# Nanobody substitutions against a Mycolicibacterium RNA-binding protein with a PAS domain

The target is an RNA-binding protein with a PAS domain from Mycolicibacterium, possibly just one domain of it: MPDGDGPAVDEAGPPQMHVGWFRFFADDERWDWSPEAQPVDRERVTRLLDGQRTATQPFTARDRIVDERGEVHDVAVVGHPLSDDGKVVGTQGVYVHVAPADAIRQQSISAAVAEIAENRSAIEQAKGMLMLIYRLDADQAFDLLKWRSQETNTRLRNLAAQLTADVVAMDYGDTLPTRAQFDEILLTAHLRIPDTG

The starting nanobody, numbered sequentially along its chain: EVQLVESGGGLVQPGGSLRLSCAASGGTSSLSKMGWFRQAPGKEREFVAAIFVVVGLGAYADSVKGRFTISADNSKNTAYLQMNSLKPEDTAVYYCAKGSDGRYSDWGQGTLVTVSS

Predicted complex (target, then binder):
């Protein structure tokens, strides 16, 4: 549902892309959808997720659907486990539905998938750096990152991305920067997070 | 269940020093993250300092940075707050808190620090 009174898109015009989010709760088989989700997209995503509703790992799924006019639609989902207290209770994610095919539609699907994957990569990169800097295992490194996120009331992904950017910007001589330099970066990274959201 | 007992509060002159201690007992967890908070009369509780104990990394409110130092001794299950260059505006009841999964869930009773001539 595009918000606003902008010019109407002609239905006979270029391909359209619909993006939304979903959550599935296995206990009562309940779905939550983004407000813009069309019934046909809900049905397509539900079918795509058959067998993935309690997946224990992140996943992607794609399907091609031919409508009653013979036009091809691509639907893609990027999903991951919905967890409560360390147990998988369902699945959540985002979907992309791109109207009939051309090169622009394929490019749009790839861009949406790349954005979601980039977000998860930032957290893993930050964990790896903290493991090296502070000689921590992965759980301890995640706990350290989470501690800073909670103490500064910043989103974990944003903090991880900023920490990564700060470390990349450091001078890479023949030796790593000092522990004190890393400490300062970790303690102040939240102050450098761009105000874009 | 964890019990936190603060000690070391008292009356001190401006410019003086105090060391607060927070002994933890009764839990099965070692120290993981500890914090100190304070509440002056008629004001809301405010953050003072916190420590991520595994690596000894401390974070401080701007108002105390450079004057206060947080530390922890896992062998004694105790966190400390060294307060130097004390000012009258540091007068408050100081609370220690212990974090676990989530936010600070365990709190001490508080110890009064009065900075006055």
């Amino acid at each position: 549902m595009p918000d606003g009174d902008g010019p109407a898109v002609d239905e006979a015009g270029p391909p359209q892309m619909h993006v939304g989010w979903f959550r599935f709760f296995a206990d009562d088989e309940r779905w939550d959808w983004s407000p813009e989700a069309q019934p046909v997209d809900r049905e397509r995503v539900t079918r795509l997720l058959d067998g993935q509703r309690t997946a224990t790992q992140p996943f992607t799924a794609r399907d091609r659907i031919v409508d009653e006019r013979g036009e091809v639609h691509d639907v893609a989902v990027v999903g991951h486990p919905l967890s409560d207290d360390g147990k998988v209770v369902g699945t959540q994610g985002v979907y992309v539905h791109v109207a009939p095919a051309d090169a622009i539609r394929q490019q749009s699907i790839s861009a949406a998938v790349a954005e979601i994957a980039e977000n998860r990569s930032a957290i893993e990169q930050a964990k790896g750096m903290l493991m090296l800097i502070y000689r921590l295992d992965a759980d301890q490194a995640f706990d350290l990152l989470k501690w800073r996120s909670q103490e500064t009331n910043t989103r974990l992904r944003n903090l991880a991305a900023q920490l990564t950017a700060d470390v990349v910007a450091m001078d890479y001589g023949d030796t790593l920067p000092t522990r004190a330099q890393f400490d300062e970066i970790l303690l102040t990274a939240h102050l450098r997070i761009p105000d874009t959201g | 269940e964890v019990q936190l007992v603060e000690s070391g509060g008292g009356l001190v002159q401006p410019g003086g020093s105090l060391r607060l201690s927070c002994a933890a007992s009764g839990g099965t967890s070692s120290l993981s993250k500890m914090g100190w908070f304070r509440q002056a009369p008629g004001k809301e509780r405010e953050f003072v300092a916190a420590i991520f104990v595994v690596v000894g990394l401390g974070a401080y409110a701007d108002s105390v940075k450079g004057r206060f130092t947080i530390s922890a001794d896992n062998s004694k299950n105790t966190a400390y707050l060294q307060m130097n260059s004390l000012k009258p505006e540091d007068t408050a009841v100081y609370y220690c808190a212990k974090g676990s999964d989530g936010r600070y869930s365990d709190w001490g009773q508080g110890t009064l620090v009065t900075v006055s001539s």

All structures and binding outcomes here are computed predictions, not measurements.

1. The first step changes the binder's phenylalanine 52 to methionine and glycine 102 to tyrosine. Phe52, in CDR2, packs against the target's Asp143, Leu144 and Trp147, while Gly102, in CDR3, grazes its Gln150. In complex with the target, the pair is predicted to be strongly affinity-reducing. No reliable pose emerges, so the starting design remains the current lead. Losing a flat ring or crowding the glycine's space could each be responsible.

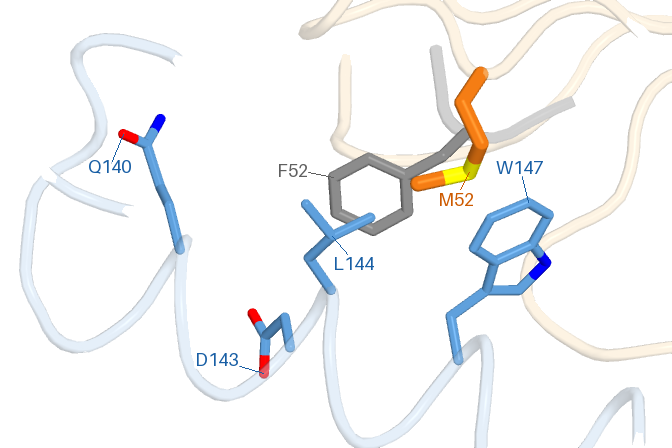
Phenylalanine 52 to methionine beside the target's Asp143, Leu144 and Trp147, with the old side chain gray, the new one orange and target residues blue. Each close-up shows one of several predicted models, with close polar atoms joined by dashes; the description keeps to bonds found in a majority of the models.

2. Next come valine 55 to isoleucine and glycine 56 to aspartate, both in CDR2. Val55 rests on the target's Tyr134 and Leu136, with a backbone hydrogen bond to Arg179; Gly56 has no lasting contact. Against the current lead, the pair raises predicted affinity, and both are kept. Ile55 retains valine's contacts and reaches the target's Leu144, while Asp56 brushes Arg179. Fuller hydrophobic packing is a plausible reason, though the nearby opposite charges may also help.

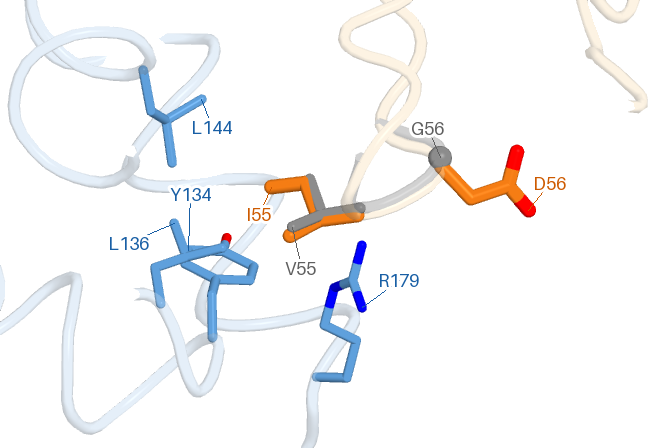
Valine 55 to isoleucine and glycine 56 to aspartate, with the target's Tyr134, Leu136, Leu144 and Arg179.

3. This step changes glycine 58 to methionine, at a CDR2 position that just grazes the target's Leu187. The variant should bind less tightly than the current lead, by prediction, and is dropped. Met58 makes the same faint contact, so the contacts don't explain the loss.

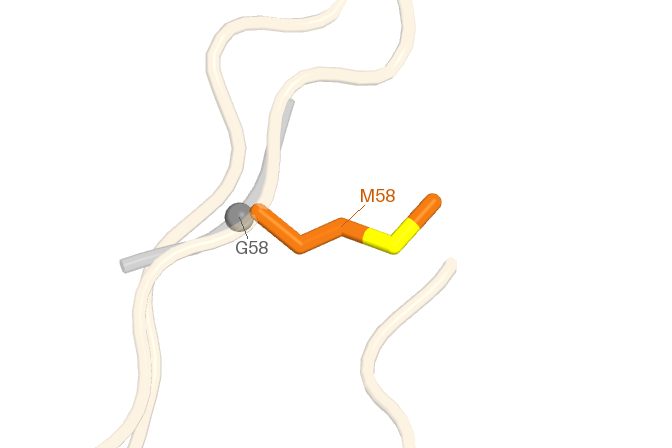
Glycine 58 to methionine, with no target residue near enough to draw.

4. Here the substitutions are leucine 57 to phenylalanine and glycine 58 to arginine. Leu57, in CDR2, lies against the target's Trp147, Asp183, Leu186 and Leu187, with Gly58 at the edge. The pair is predicted to be strongly affinity-reducing and is discarded. The complex has no dependable pose. A rigid ring may not fit leucine's space, but arginine could also be at fault, since methionine at 58 was already unfavorable.

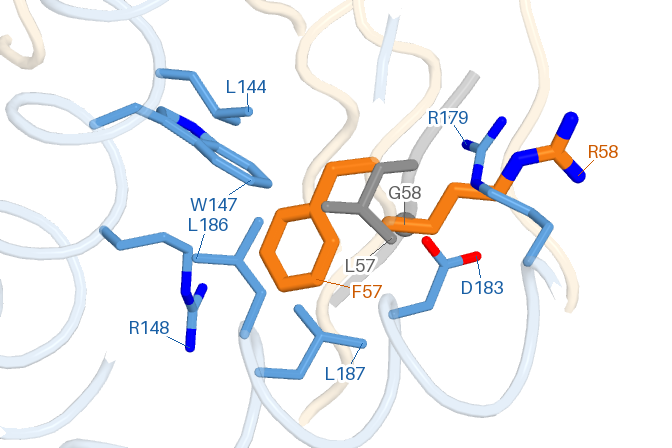
Leucine 57 to phenylalanine and glycine 58 to arginine, overlaid on the earlier pose near the target's Trp147, Asp183, Leu186 and Leu187.

5. This step pairs isoleucine 51 to arginine with leucine 57 to lysine. In CDR2, Ile51 skims the target's Trp147, and Leu57 occupies the largely hydrophobic patch beside it. Relative to the current lead, predicted affinity falls sharply, and neither is kept. No convincing pose is found. Burying charge in place of hydrophobic side chains is probably costly, at either position or both.

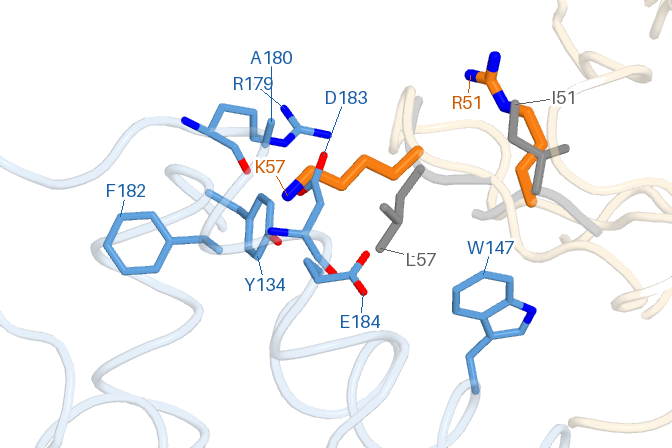
Leucine 57 to lysine and isoleucine 51 to arginine, overlaid on the earlier pose near the target's Trp147, Arg179 and Asp183.

6. Next are threonine 28 to aspartate in CDR1 and valine 54 to leucine in CDR2. Thr28 has no steady partner, and Val54 only just reaches the target's Leu136 and Gln140. The variant is expected to bind more tightly and becomes the current lead. Leu54 now packs against both residues, while Asp28 still makes no lasting contact. Leucine's longer reach is the likelier explanation, although it is not tested alone.

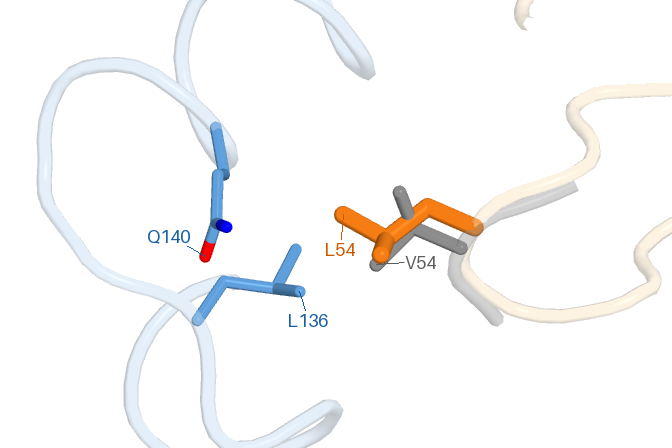
Valine 54 to leucine, with the target's Leu136 and Gln140.

7. This step changes leucine 57 to alanine. In the current lead, Leu57 sits against the target's Trp147, Asp183 and Leu187. The substitution is predicted to be strongly affinity-reducing, so leucine stays. This change alone is enough to lose a reliable pose, probably because a methyl group cannot fill the space that leucine occupies.

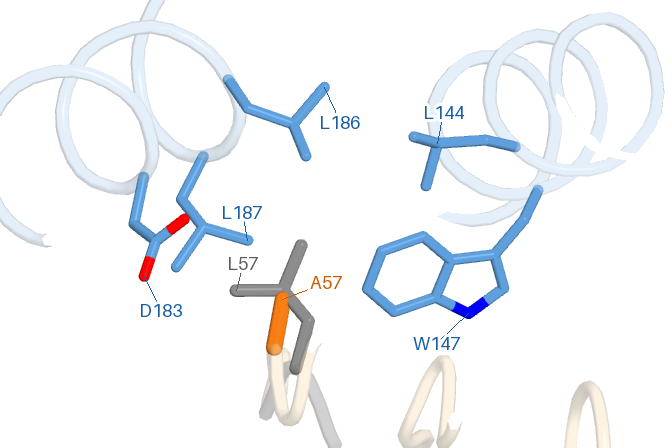
Leucine 57 to alanine, with the target's Trp147, Asp183, Leu186 and Leu187.

8. Now come phenylalanine 52 to tyrosine and tyrosine 104 to threonine. Phe52 covers the target's Asp143, Leu144 and Trp147; Tyr104, in CDR3, packs on and hydrogen bonds to its Glu151. With the current lead as baseline, the pair lowers predicted affinity and is dropped. Tyr52 keeps the packing and adds a hydrogen bond to Asp143, but Thr104 has no steady contact. The binder also loses Leu57's packing on the target's Trp147 and Asp101's salt bridge to its Lys146. These losses seem to outweigh the new bond.

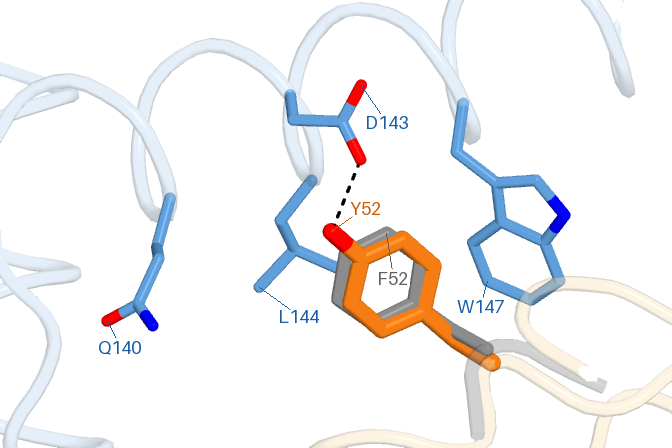
Phenylalanine 52 to tyrosine, with the target's Asp143, Leu144 and Trp147.

9. The substitutions here are phenylalanine 52 to leucine and aspartate 101 to asparagine. Phe52 lies on the target's Asp143, Leu144 and Trp147, and Asp101, in CDR3, forms a salt bridge with its Lys146. The variant is expected to bind far less tightly than the current lead and is set aside. It has no trustworthy pose. It gives up both an aromatic ring and a paired charge, and their effects cannot be separated.

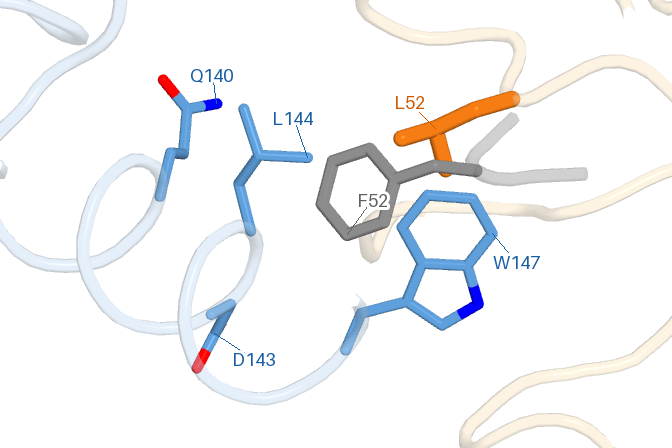
Phenylalanine 52 to leucine, with the target's Asp143, Leu144 and Trp147.

10. This step changes tyrosine 104 to leucine, at the residue that packs and hydrogen bonds with the target's Glu151. The substitution is predicted to be affinity-reducing, so tyrosine stays. Leu104 finds no steady partner, and the salt bridge from the binder's Asp101 to the target's Lys146 disappears, as in step 8. Tyrosine may therefore both grip Glu151 and help position CDR3.

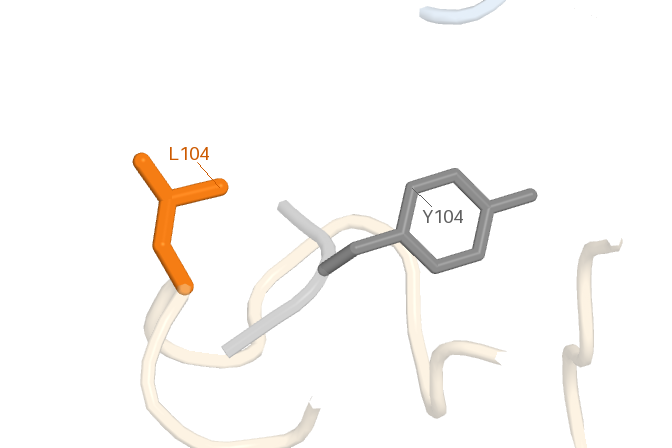
Tyrosine 104 to leucine, with the old binder overlaid on the new pose and no target residue near enough to draw.

11. Next are isoleucine 51 to leucine and isoleucine 55 to threonine. Ile51 grazes the target's Trp147; Ile55 packs on its Tyr134 and Leu144, with the backbone bond to Arg179. Against the current lead, the pair lowers modeled affinity and is not kept. Leu51 makes the same light contact. Thr55 keeps the backbone bond and touches Tyr134 and Leu136, but misses Leu144. A smaller, more polar residue probably suits this patch less well, though Leu51 may contribute.

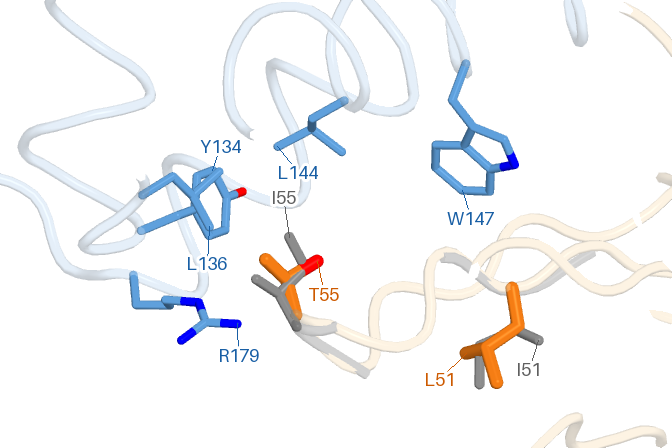
Isoleucine 55 to threonine and isoleucine 51 to leucine, with the target's Tyr134, Leu136, Leu144 and Trp147.

12. This step changes glycine 99 to arginine, at a CDR3 position with no steady target contact. The variant is predicted to bind more tightly and becomes the current lead. Arg99 forms a salt bridge with the target's Glu151. Its long, positive side chain apparently spans a gap that glycine leaves open.

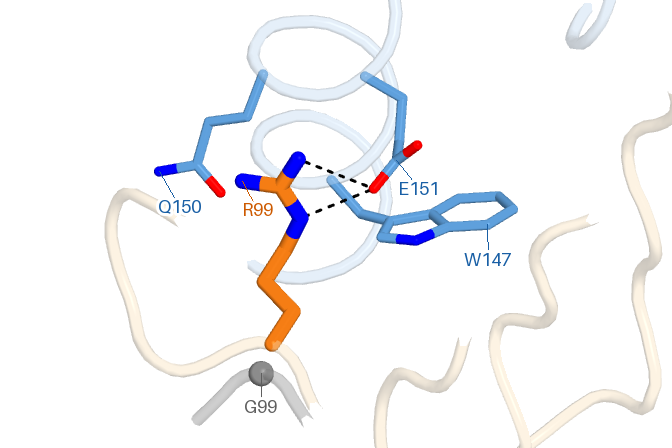
Glycine 99 to arginine, with the target's Trp147, Gln150 and Glu151.

13. Here leucine 57 to aspartate comes with glycine 102 to tyrosine. Leu57 nestles among the target's Trp147, Asp183, Leu186 and Leu187, and Gly102 skims its Gln150. The pair is predicted to be strongly affinity-reducing and is discarded. No reliable pose results. Aspartate would put negative charge into a hydrophobic patch beside the target's Asp183, but Tyr102, also present in step 1, may share the blame.

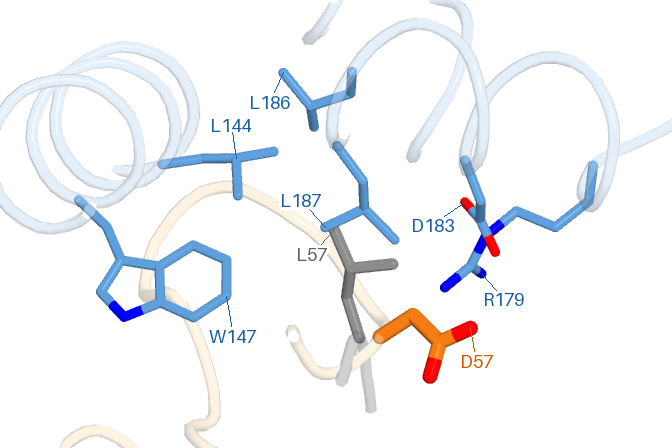
Leucine 57 to aspartate, overlaid on the earlier pose near the target's Trp147, Asp183, Leu186 and Leu187.

14. This step changes arginine 99 to tyrosine, at the residue salt-bridged to the target's Glu151. Relative to the current lead, predicted affinity falls, so arginine stays. Tyr99 packs on the target's Trp147 and hydrogen bonds to its Gln150, but the salt bridge is gone and the binder's Leu57 loses its packing on Trp147. Charge pairing seems more useful here than bulk.

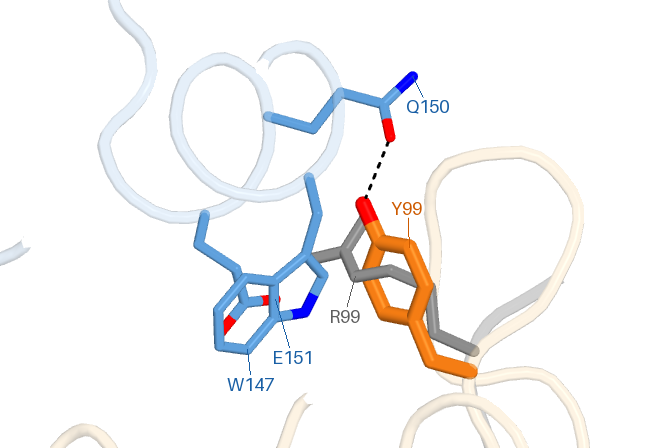
Arginine 99 to tyrosine, with the target's Trp147, Gln150 and Glu151.

15. Now come lysine 33 to tyrosine and glycine 102 to asparagine. In the current lead, Lys33 of CDR1 packs on the target's Trp147 and forms a salt bridge with its Asp143; Gly102 brushes its Gln150. The variant is expected to bind less tightly and is dropped. Tyr33 keeps the packing without the salt bridge, and Asn102 still only brushes Gln150. The lost charge pair is the likelier cause, though neither substitution is isolated.

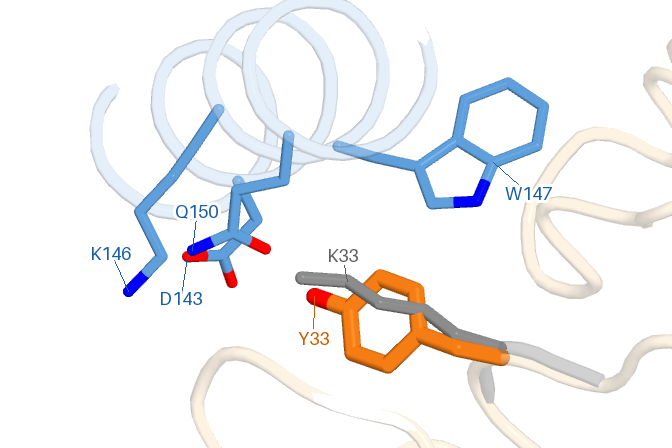
Lysine 33 to tyrosine, with the target's Asp143, Lys146, Trp147 and Gln150.

The best design comes from step 12 and carries Asp28, Leu54, Ile55, Asp56 and Arg99. Its modeled interface is confident, and it is predicted to bind far better than the start: EVQLVESGGGLVQPGGSLRLSCAASGGDSSLSKMGWFRQAPGKEREFVAAIFVLIDLGAYADSVKGRFTISADNSKNTAYLQMNSLKPEDTAVYYCAKRSDGRYSDWGQGTLVTVSS

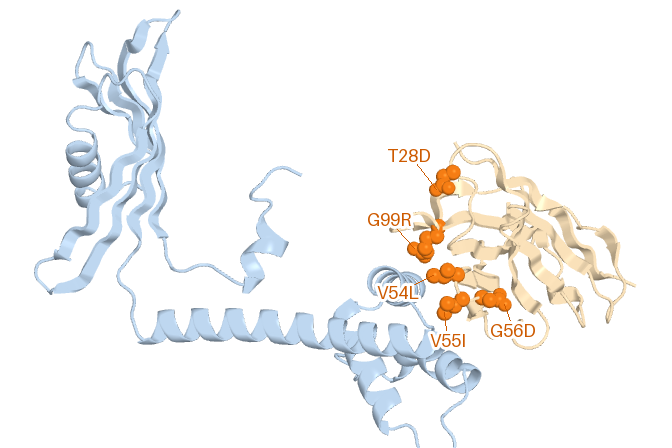
The final complex, with the target pale blue, the binder pale orange and side chains that differ from the start as orange spheres.

For this mostly helical site, the predictions favor hydrophobic packing from CDR2. Leu57 has the clearest support, filling the patch formed by the target's Trp147, Asp183, Leu186 and Leu187. Evidence from paired substitutions also favors an aromatic ring at 52 over the target's Leu144 and Trp147, leucine at 54 against its Leu136 and Gln140, and isoleucine at 55 against its Tyr134, Leu136 and Leu144.

Around that core, the models favor matched charges: the binder's Lys33 with the target's Asp143, Asp101 with Lys146, and Arg99 with Glu151, which also takes a hydrogen bond from the binder's Tyr104. They argue against shrinking or charging position 57, replacing Gly58 with a long side chain, or giving up Tyr104 or the salt bridges. Replacing Gly102 also looks unpromising, although it is never tested alone.